User: Which surface of the DUF3343 domain-containing protein does this 90-residue minibinder cover? These are the starting sequences.
Target: MNEYVIVFSSSFYTAAYARDRLLQAGINTNLMKTPAQLFGSCGYGITLITNEEGLERIKATLRQNQINWRAIFRLENERGILRYQAV
Binder: PPSPASGLSERRREILRIMLKIFASMYAEVLAATGDEDERREVIEDVSEEGVELFAGFSDEEIERLLEREQDANVREIYRMILEYRSRRQ

Here is the predicted structure of the unmutated complex.
Amino acid sequence: MNEYVIVFSSSFYTAAYARDRLLQAGINTNLMKTPAQLFGSCGYGITLITNEEGLERIKATLRQNQINWRAIFRLENERGILRYQAV
Amino acid sequence: PPSPASGLSERRREILRIMLKIFASMYAEVLAATGDEDERREVIEDVSEEGVELFAGFSDEEIERLLEREQDANVREIYRMILEYRSRRQ
């Protein structure tokens, strides 16, 4: 189980739509503002805790709804330092 | 192939209204979770700018009528933000 952040474009409404479509598919996520300092660019994204199979289900659901994402980050703890690693 | 004569059919307008209710609730959640004043201002600006694009086919009078009839405080706020943003950009 890992924490993932899926970053969309700078569009709030795209990220909100993605969250709604995922919820309709039974996948609960949280909407968040994604600061550039942590994610490479300003924007909006969704976050959740899931496994690799759950992440692939999210990607499939987003593709089915014609929603593109910019990047996916995994939260990693390296020697007590938390950072988001692009995956 | 050409679409129906109006891209703003009654069904499209209703779908947009329903989606805005969802988006307004999510806007309120993000804003409540954002304590920094500069970050809050950025969220407001982003939502306003995109709201103007979403409602580009609506006149100011149409949006004002939607606002007058709307009972959801969060949706009313989004309509107000759109009208204000349009006013500043003119």

Reply: It covers a patch built from one helix and neighbouring strands. The target's helix offers Phe12, Tyr13, Ala16, Tyr17, Arg19 and Asp20, its strands offer Leu31, Lys33 and Tyr44, and Ser11 sits in a loop. The patch is therefore largely greasy and aromatic, with charges at its edges. Helices 1 and 2 of the binder lie against it. Structures and outcomes here are computed, not measured: each effect on binding is a call based on how a structure prediction model scored the interface.

User: The starting design is the current lead. What does Glu29Asn do in helix 1?

Reply: It is predicted to be strongly damaging, so the starting design stays the lead. Glu29 forms a salt bridge with the target's Arg19. Asparagine has no charge to offer that arginine, which may be the reason. The model finds no reliable placement for this mutant, so its new contacts can't be read.

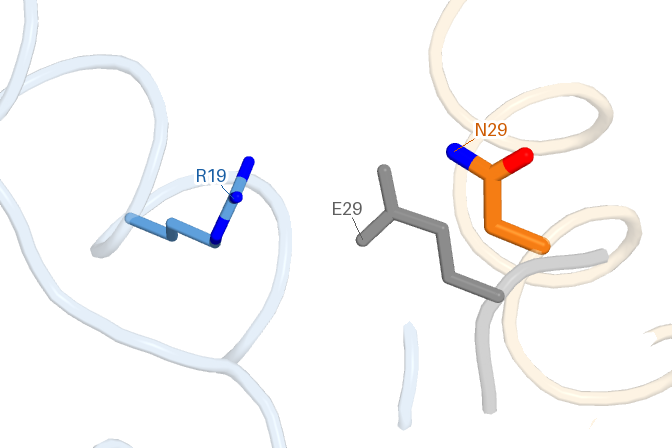
Close-up of Glu29Asn laid onto the earlier design's pose, with the old side chain in gray, the new one in orange and the target's Arg19 in blue. These views use one predicted model apiece and draw its polar contacts as dashes; the discussion ignores those that don't recur across predictions.

User: And Met19Ala, also in helix 1?

Reply: This mutant is far inferior by the score, and the lead is unchanged. Met19 rests against the target's Tyr17. Alanine keeps the greasy character but loses most of the bulk, so a poorer fit against the aromatic ring is a plausible cause. Again, the predicted pose is too uncertain to show what replaces the contact.

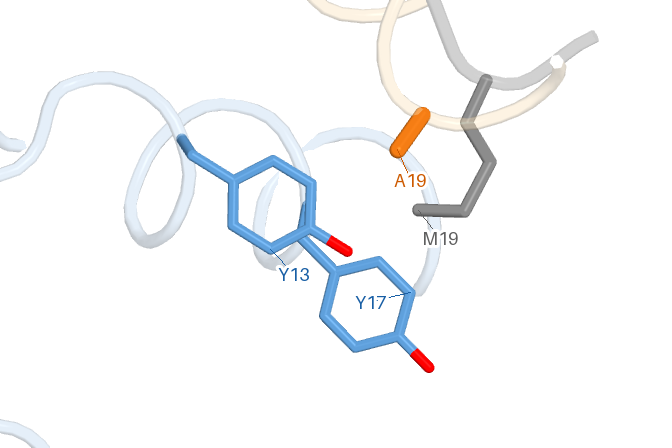
Close-up of Met19Ala near the target's Tyr13 and Tyr17.

User: What about a double mutant, Ala32Ser in helix 1 with Glu62Asp in helix 3?

Reply: The pair is predicted to be damaging, though less severely than the two single changes before it, and is not kept. Neither Ala32 nor Glu62 has a steady contact with the target, and the mutant's pose is unreliable. The contacts don't explain the loss, and the two changes can't be judged separately.

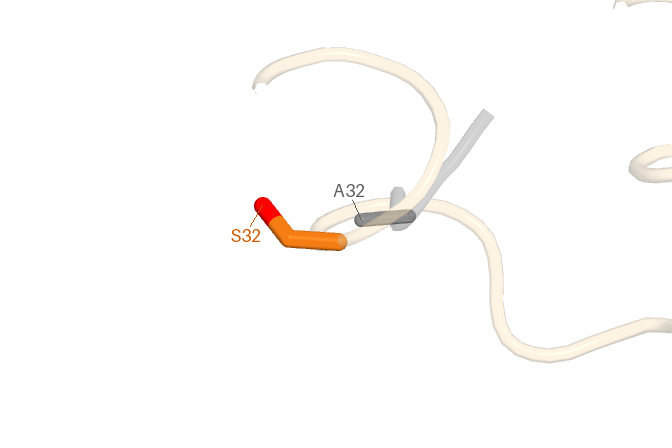
Close-up of Ala32Ser, with no target residue close enough to be drawn.

User: Helix 2 next. How does Glu50Leu fare against the current lead?

Reply: It is inferior by a wide margin, so Glu50 stays. That side chain hydrogen-bonds to the target's Ser11 and to the backbone of Phe12 and Tyr13, while also touching all three. Leucine can fill space but can't hydrogen-bond through its side chain, which probably costs the design dearly. No dependable pose emerges for the mutant.

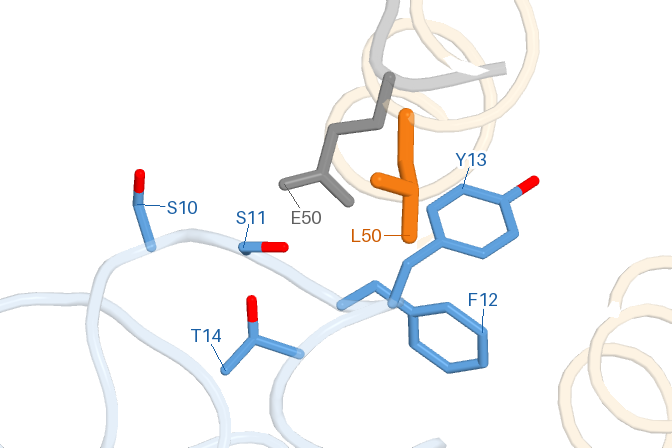
Close-up of Glu50Leu laid onto the earlier design's pose, near the target's Ser10, Ser11, Phe12, Tyr13 and Thr14.

User: What does Val43Phe do, further up helix 2?

Reply: It is predicted to be highly damaging, and the lead holds. Val43 nestles against the target's Tyr44. Phenylalanine is also hydrophobic but much larger, so crowding is a reasonable guess. The model can't settle where the mutant sits, so that clash is not seen directly.

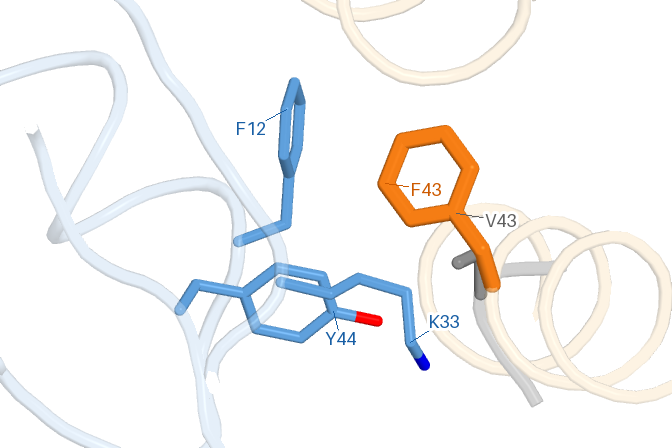
Close-up of Val43Phe near the target's Phe12, Lys33 and Tyr44.

User: Then what of Val43Ala, at the same position?

Reply: That is far inferior too, and the starting design remains the lead. Alanine is smaller than valine and would offer less surface to the target's Tyr44. Taken with the phenylalanine mutant, this suggests a side chain of intermediate size suits the position, although here too the pose is unreliable.

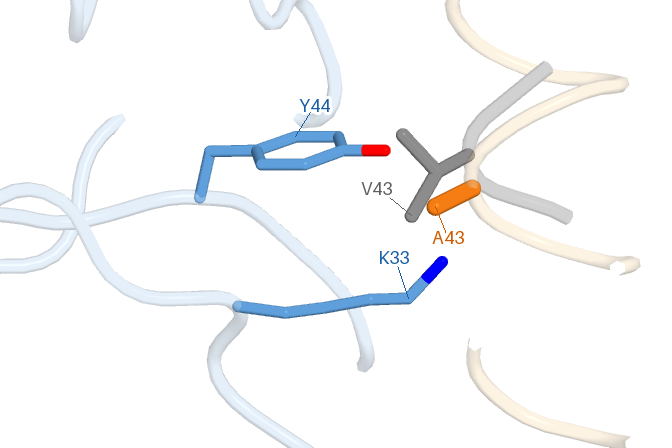
Close-up of Val43Ala near the target's Lys33 and Tyr44.

User: How about Met19Phe together with Glu50Ile?

Reply: The combination is predicted to be damaging and is set aside. Before the changes, Met19 touches the target's Tyr17 and Glu50 hydrogen-bonds around Ser11, Phe12 and Tyr13. Isoleucine, like leucine, can't make those side-chain hydrogen bonds, which may contribute. But the mutant has no trustworthy pose, and nothing here separates its effect from that of Phe19.

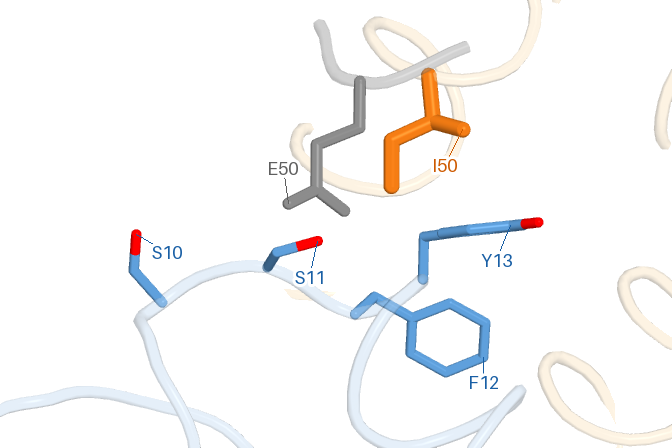
Close-up of Glu50Ile near the target's Ser10, Ser11, Phe12 and Tyr13.

User: What happens with Gly51Lys, right beside Glu50?

Reply: It is much inferior by the score, so glycine stays. Gly51 only grazes the target's Tyr13, but it does sit close to the surface. Lysine puts a long, charged chain where there was none, and lack of room is a likely problem. The prediction gives no firm position from which to check.

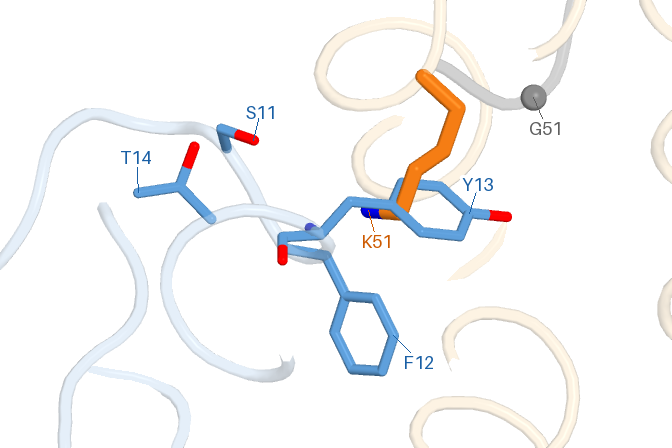
Close-up of Gly51Lys laid onto the earlier design's pose, near the target's Ser11, Phe12, Tyr13 and Thr14.

User: Back to helix 1: what do Met26Ala and Ala33Gln do together?

Reply: They are predicted to be advantageous, and this double mutant becomes the current lead. Met26 reaches the target's Ala16, Arg19, Asp20 and Leu31; Ala26 touches only Phe12 and Ala16. Gln33 adds a faint contact with Leu31, where Ala33 had no steady one. Nearby, Met19 shifts from Tyr17 to Tyr13, Ile22 gains Ala16 and Tyr17, and Phe23 gives up those same two. The smaller Ala26 may allow this rearrangement, but the pair was judged together, so neither change earns the credit alone.

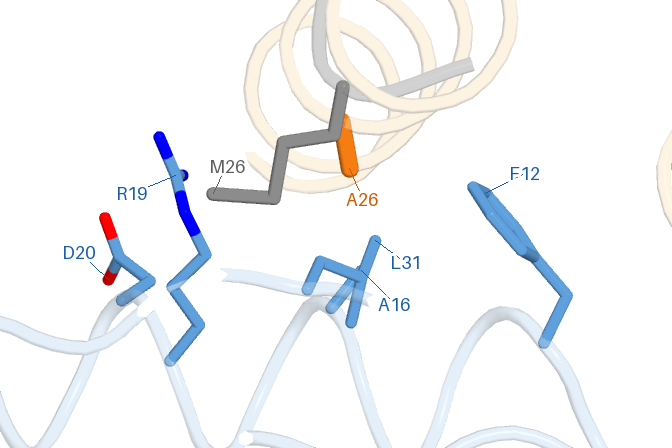
Close-up of Met26Ala near the target's Phe12, Ala16, Arg19, Asp20 and Leu31.

User: With Ala26 and Gln33 in place, how does Val47Ala in helix 2 do?

Reply: It is inferior to the new lead and is not carried forward. Val47 presses on the target's Phe12, and Ala47 has no steady contact there. Losing hydrophobic bulk beside an aromatic ring is the likely reason. Elsewhere, Asp46 loses its salt bridge with Lys33, while Val43 picks up a contact with that lysine.

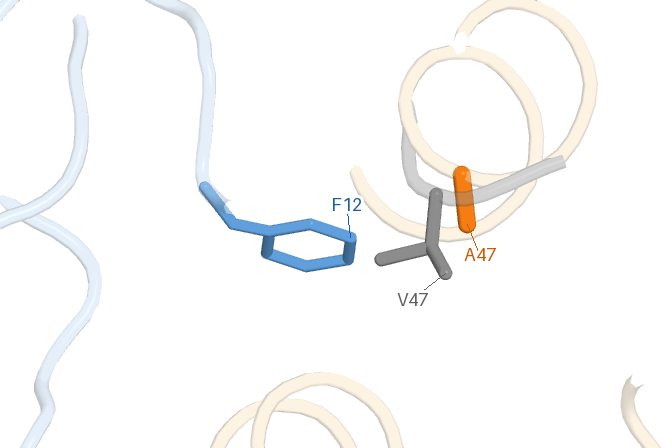
Close-up of Val47Ala near the target's Phe12.

User: And Arg17Leu, near the start of helix 1?

Reply: It is predicted to be tolerated, with essentially no change, so the lead keeps Arg17. Neither side chain steadily touches the target, which fits the neutral result. Small shifts elsewhere seem to balance out: Met19 returns to Tyr17 from Tyr13, Phe23 regains Ala16, Ile22 loses Ala16 and Tyr17, and Gln33 hydrogen-bonds to the backbone of Leu31.

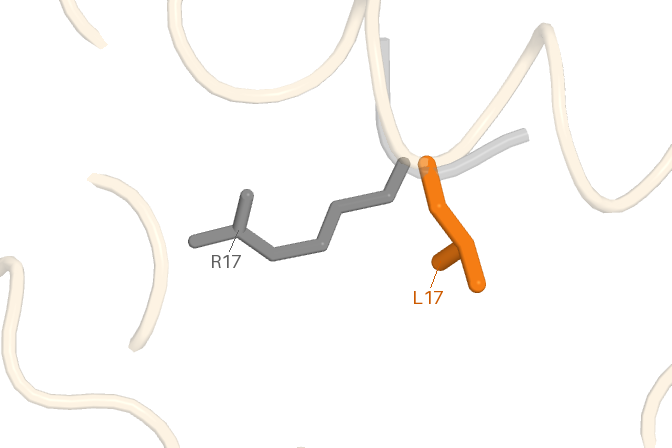
Close-up of Arg17Leu, with no target residue close enough to be drawn.

User: What is the effect of Val30Pro in helix 1?

Reply: It is predicted to be severely damaging, and the lead stands. Val30 sits against the target's Phe12 and Leu31. Proline fits poorly inside a helix, so it probably disturbs the helix as well as that greasy contact. The model offers no credible pose for the mutant.

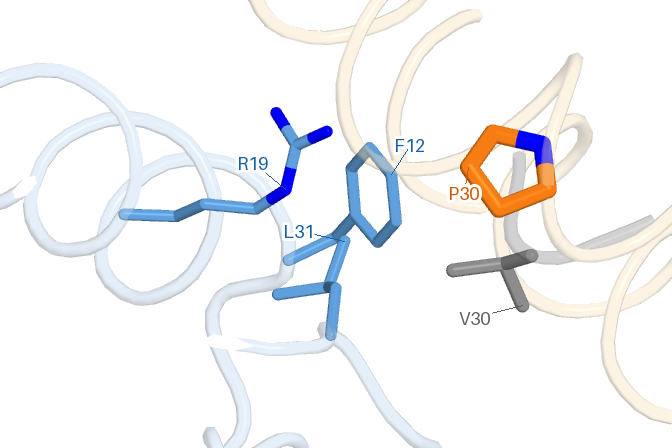
Close-up of Val30Pro laid onto the earlier design's pose, near the target's Phe12, Arg19 and Leu31.

User: What does Glu29Asn do now, in the lead that carries Ala26 and Gln33?

Reply: Here it is far superior by the score, and it joins the lead. Glu29's salt bridge with Arg19 goes, but Asn29 still touches that arginine and hydrogen-bonds to Asn30 and to the backbone of Leu31. Val30 also gains Met32, Gln33 gains Asn30 and Val43 gains Lys33, while Tyr27 lets go of Phe12. The same change failed in the starting design, so its value appears to depend on the surroundings. A polar, uncharged side chain seems to suit this strand edge once the neighbours differ.

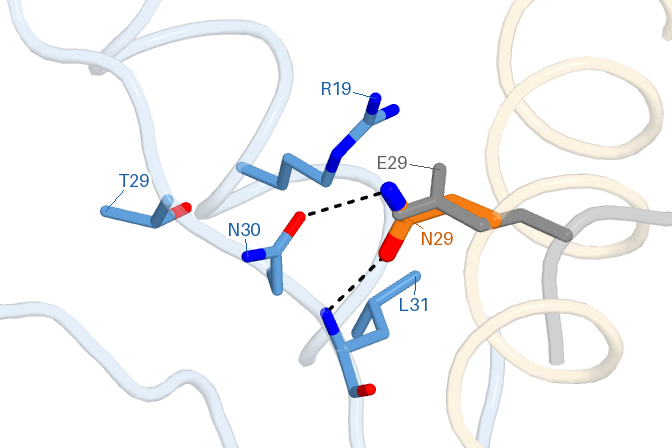
Close-up of Glu29Asn near the target's Arg19, Thr29, Asn30 and Leu31.

User: Does Glu42Asn in helix 2 matter against this lead?

Reply: Hardly: it scores about level, and the lead keeps Glu42. The glutamate's salt bridge with the target's Lys33 is replaced by slight contacts with Lys33 and Tyr44. Asp46 also pairs with Lys33 in the lead, which may be why losing one negative charge is tolerated.

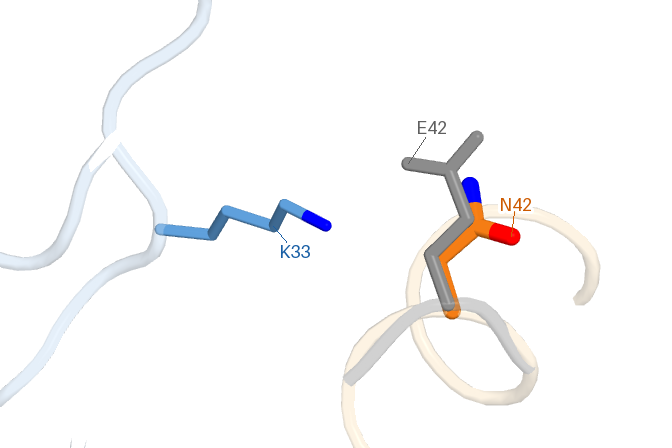
Close-up of Glu42Asn near the target's Lys33.

User: How does Val47Ala fare now that Asn29 is present?

Reply: It is predicted to be strongly damaging, a heavier loss than in the previous lead, and Val47 is retained. Ala47 only skims Phe12, where valine makes a proper contact. Val30 also loses Met32 and Val43 loses Lys33. Too little hydrophobic bulk against Phe12 again looks like the simplest explanation.

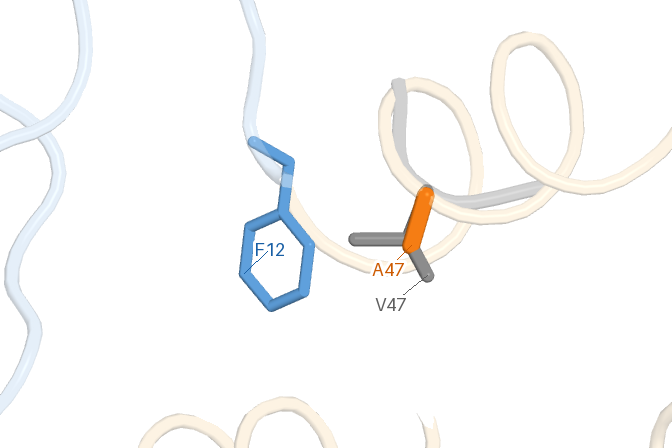
Close-up of Val47Ala near the target's Phe12.

User: And Ala24Gly in helix 1?

Reply: This mutant is superior to the current lead and replaces it. The reason is not visible in the contacts: neither Ala24 nor Gly24 steadily touches the target, and the design even loses Met19's contact with Tyr13 and Val43's with Tyr44. Glycine usually makes a helix more flexible, but nothing here shows that this helps.

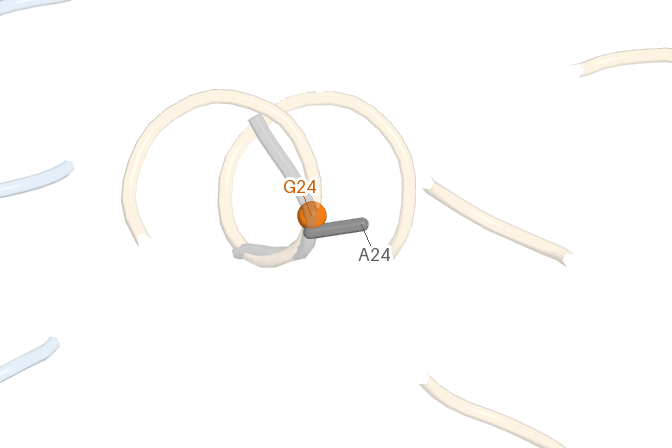
Close-up of Ala24Gly, with no target residue close enough to be drawn.

User: So which design is the best overall, and what does it carry?

Reply: The Ala24Gly mutant is, with Met26Ala, Ala33Gln and Glu29Asn also on board. It is predicted to be far superior to the starting design, though whether it really binds is unknown.
Best design: PPSPASGLSERRREILRIMLKIFGSAYANVLAQTGDEDERREVIEDVSEEGVELFAGFSDEEIERLLEREQDANVREIYRMILEYRSRRQ

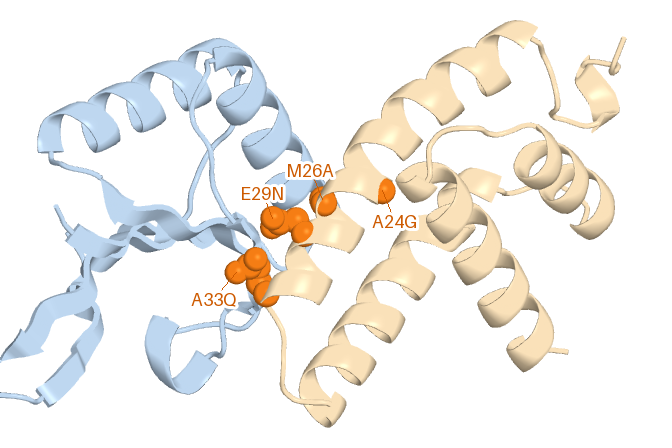
The whole final complex, with the target in pale blue, the binder in pale orange and the side chains that differ from the start as orange spheres.

User: What, then, does this target want from a binder?

Reply: The predictions favor two helices that combine greasy contacts with a few well-placed polar ones. Around Phe12, they favor valine at 47, where alanine falls short in two backgrounds, and valine at 30, where proline is to be avoided. At 43, valine is preferred over both larger phenylalanine and smaller alanine.

Glu50 should keep its hydrogen bonds to Ser11 and the backbone of Phe12 and Tyr13; leucine fails there, and isoleucine does in a pair. Beside it, glycine at 51 is favored over lysine. Near Lys33, Asp46 supplies a negative charge, while Glu42 can be swapped for asparagine at little predicted cost.

At 29, asparagine is favored only alongside Ala26 and Gln33, which themselves were judged as a pair. Met19 is less clear: alanine hurts in the starting design, yet the best design shows no firm contact there. Gly24 helps for reasons the contacts don't reveal, so it is a result to note rather than a rule to copy.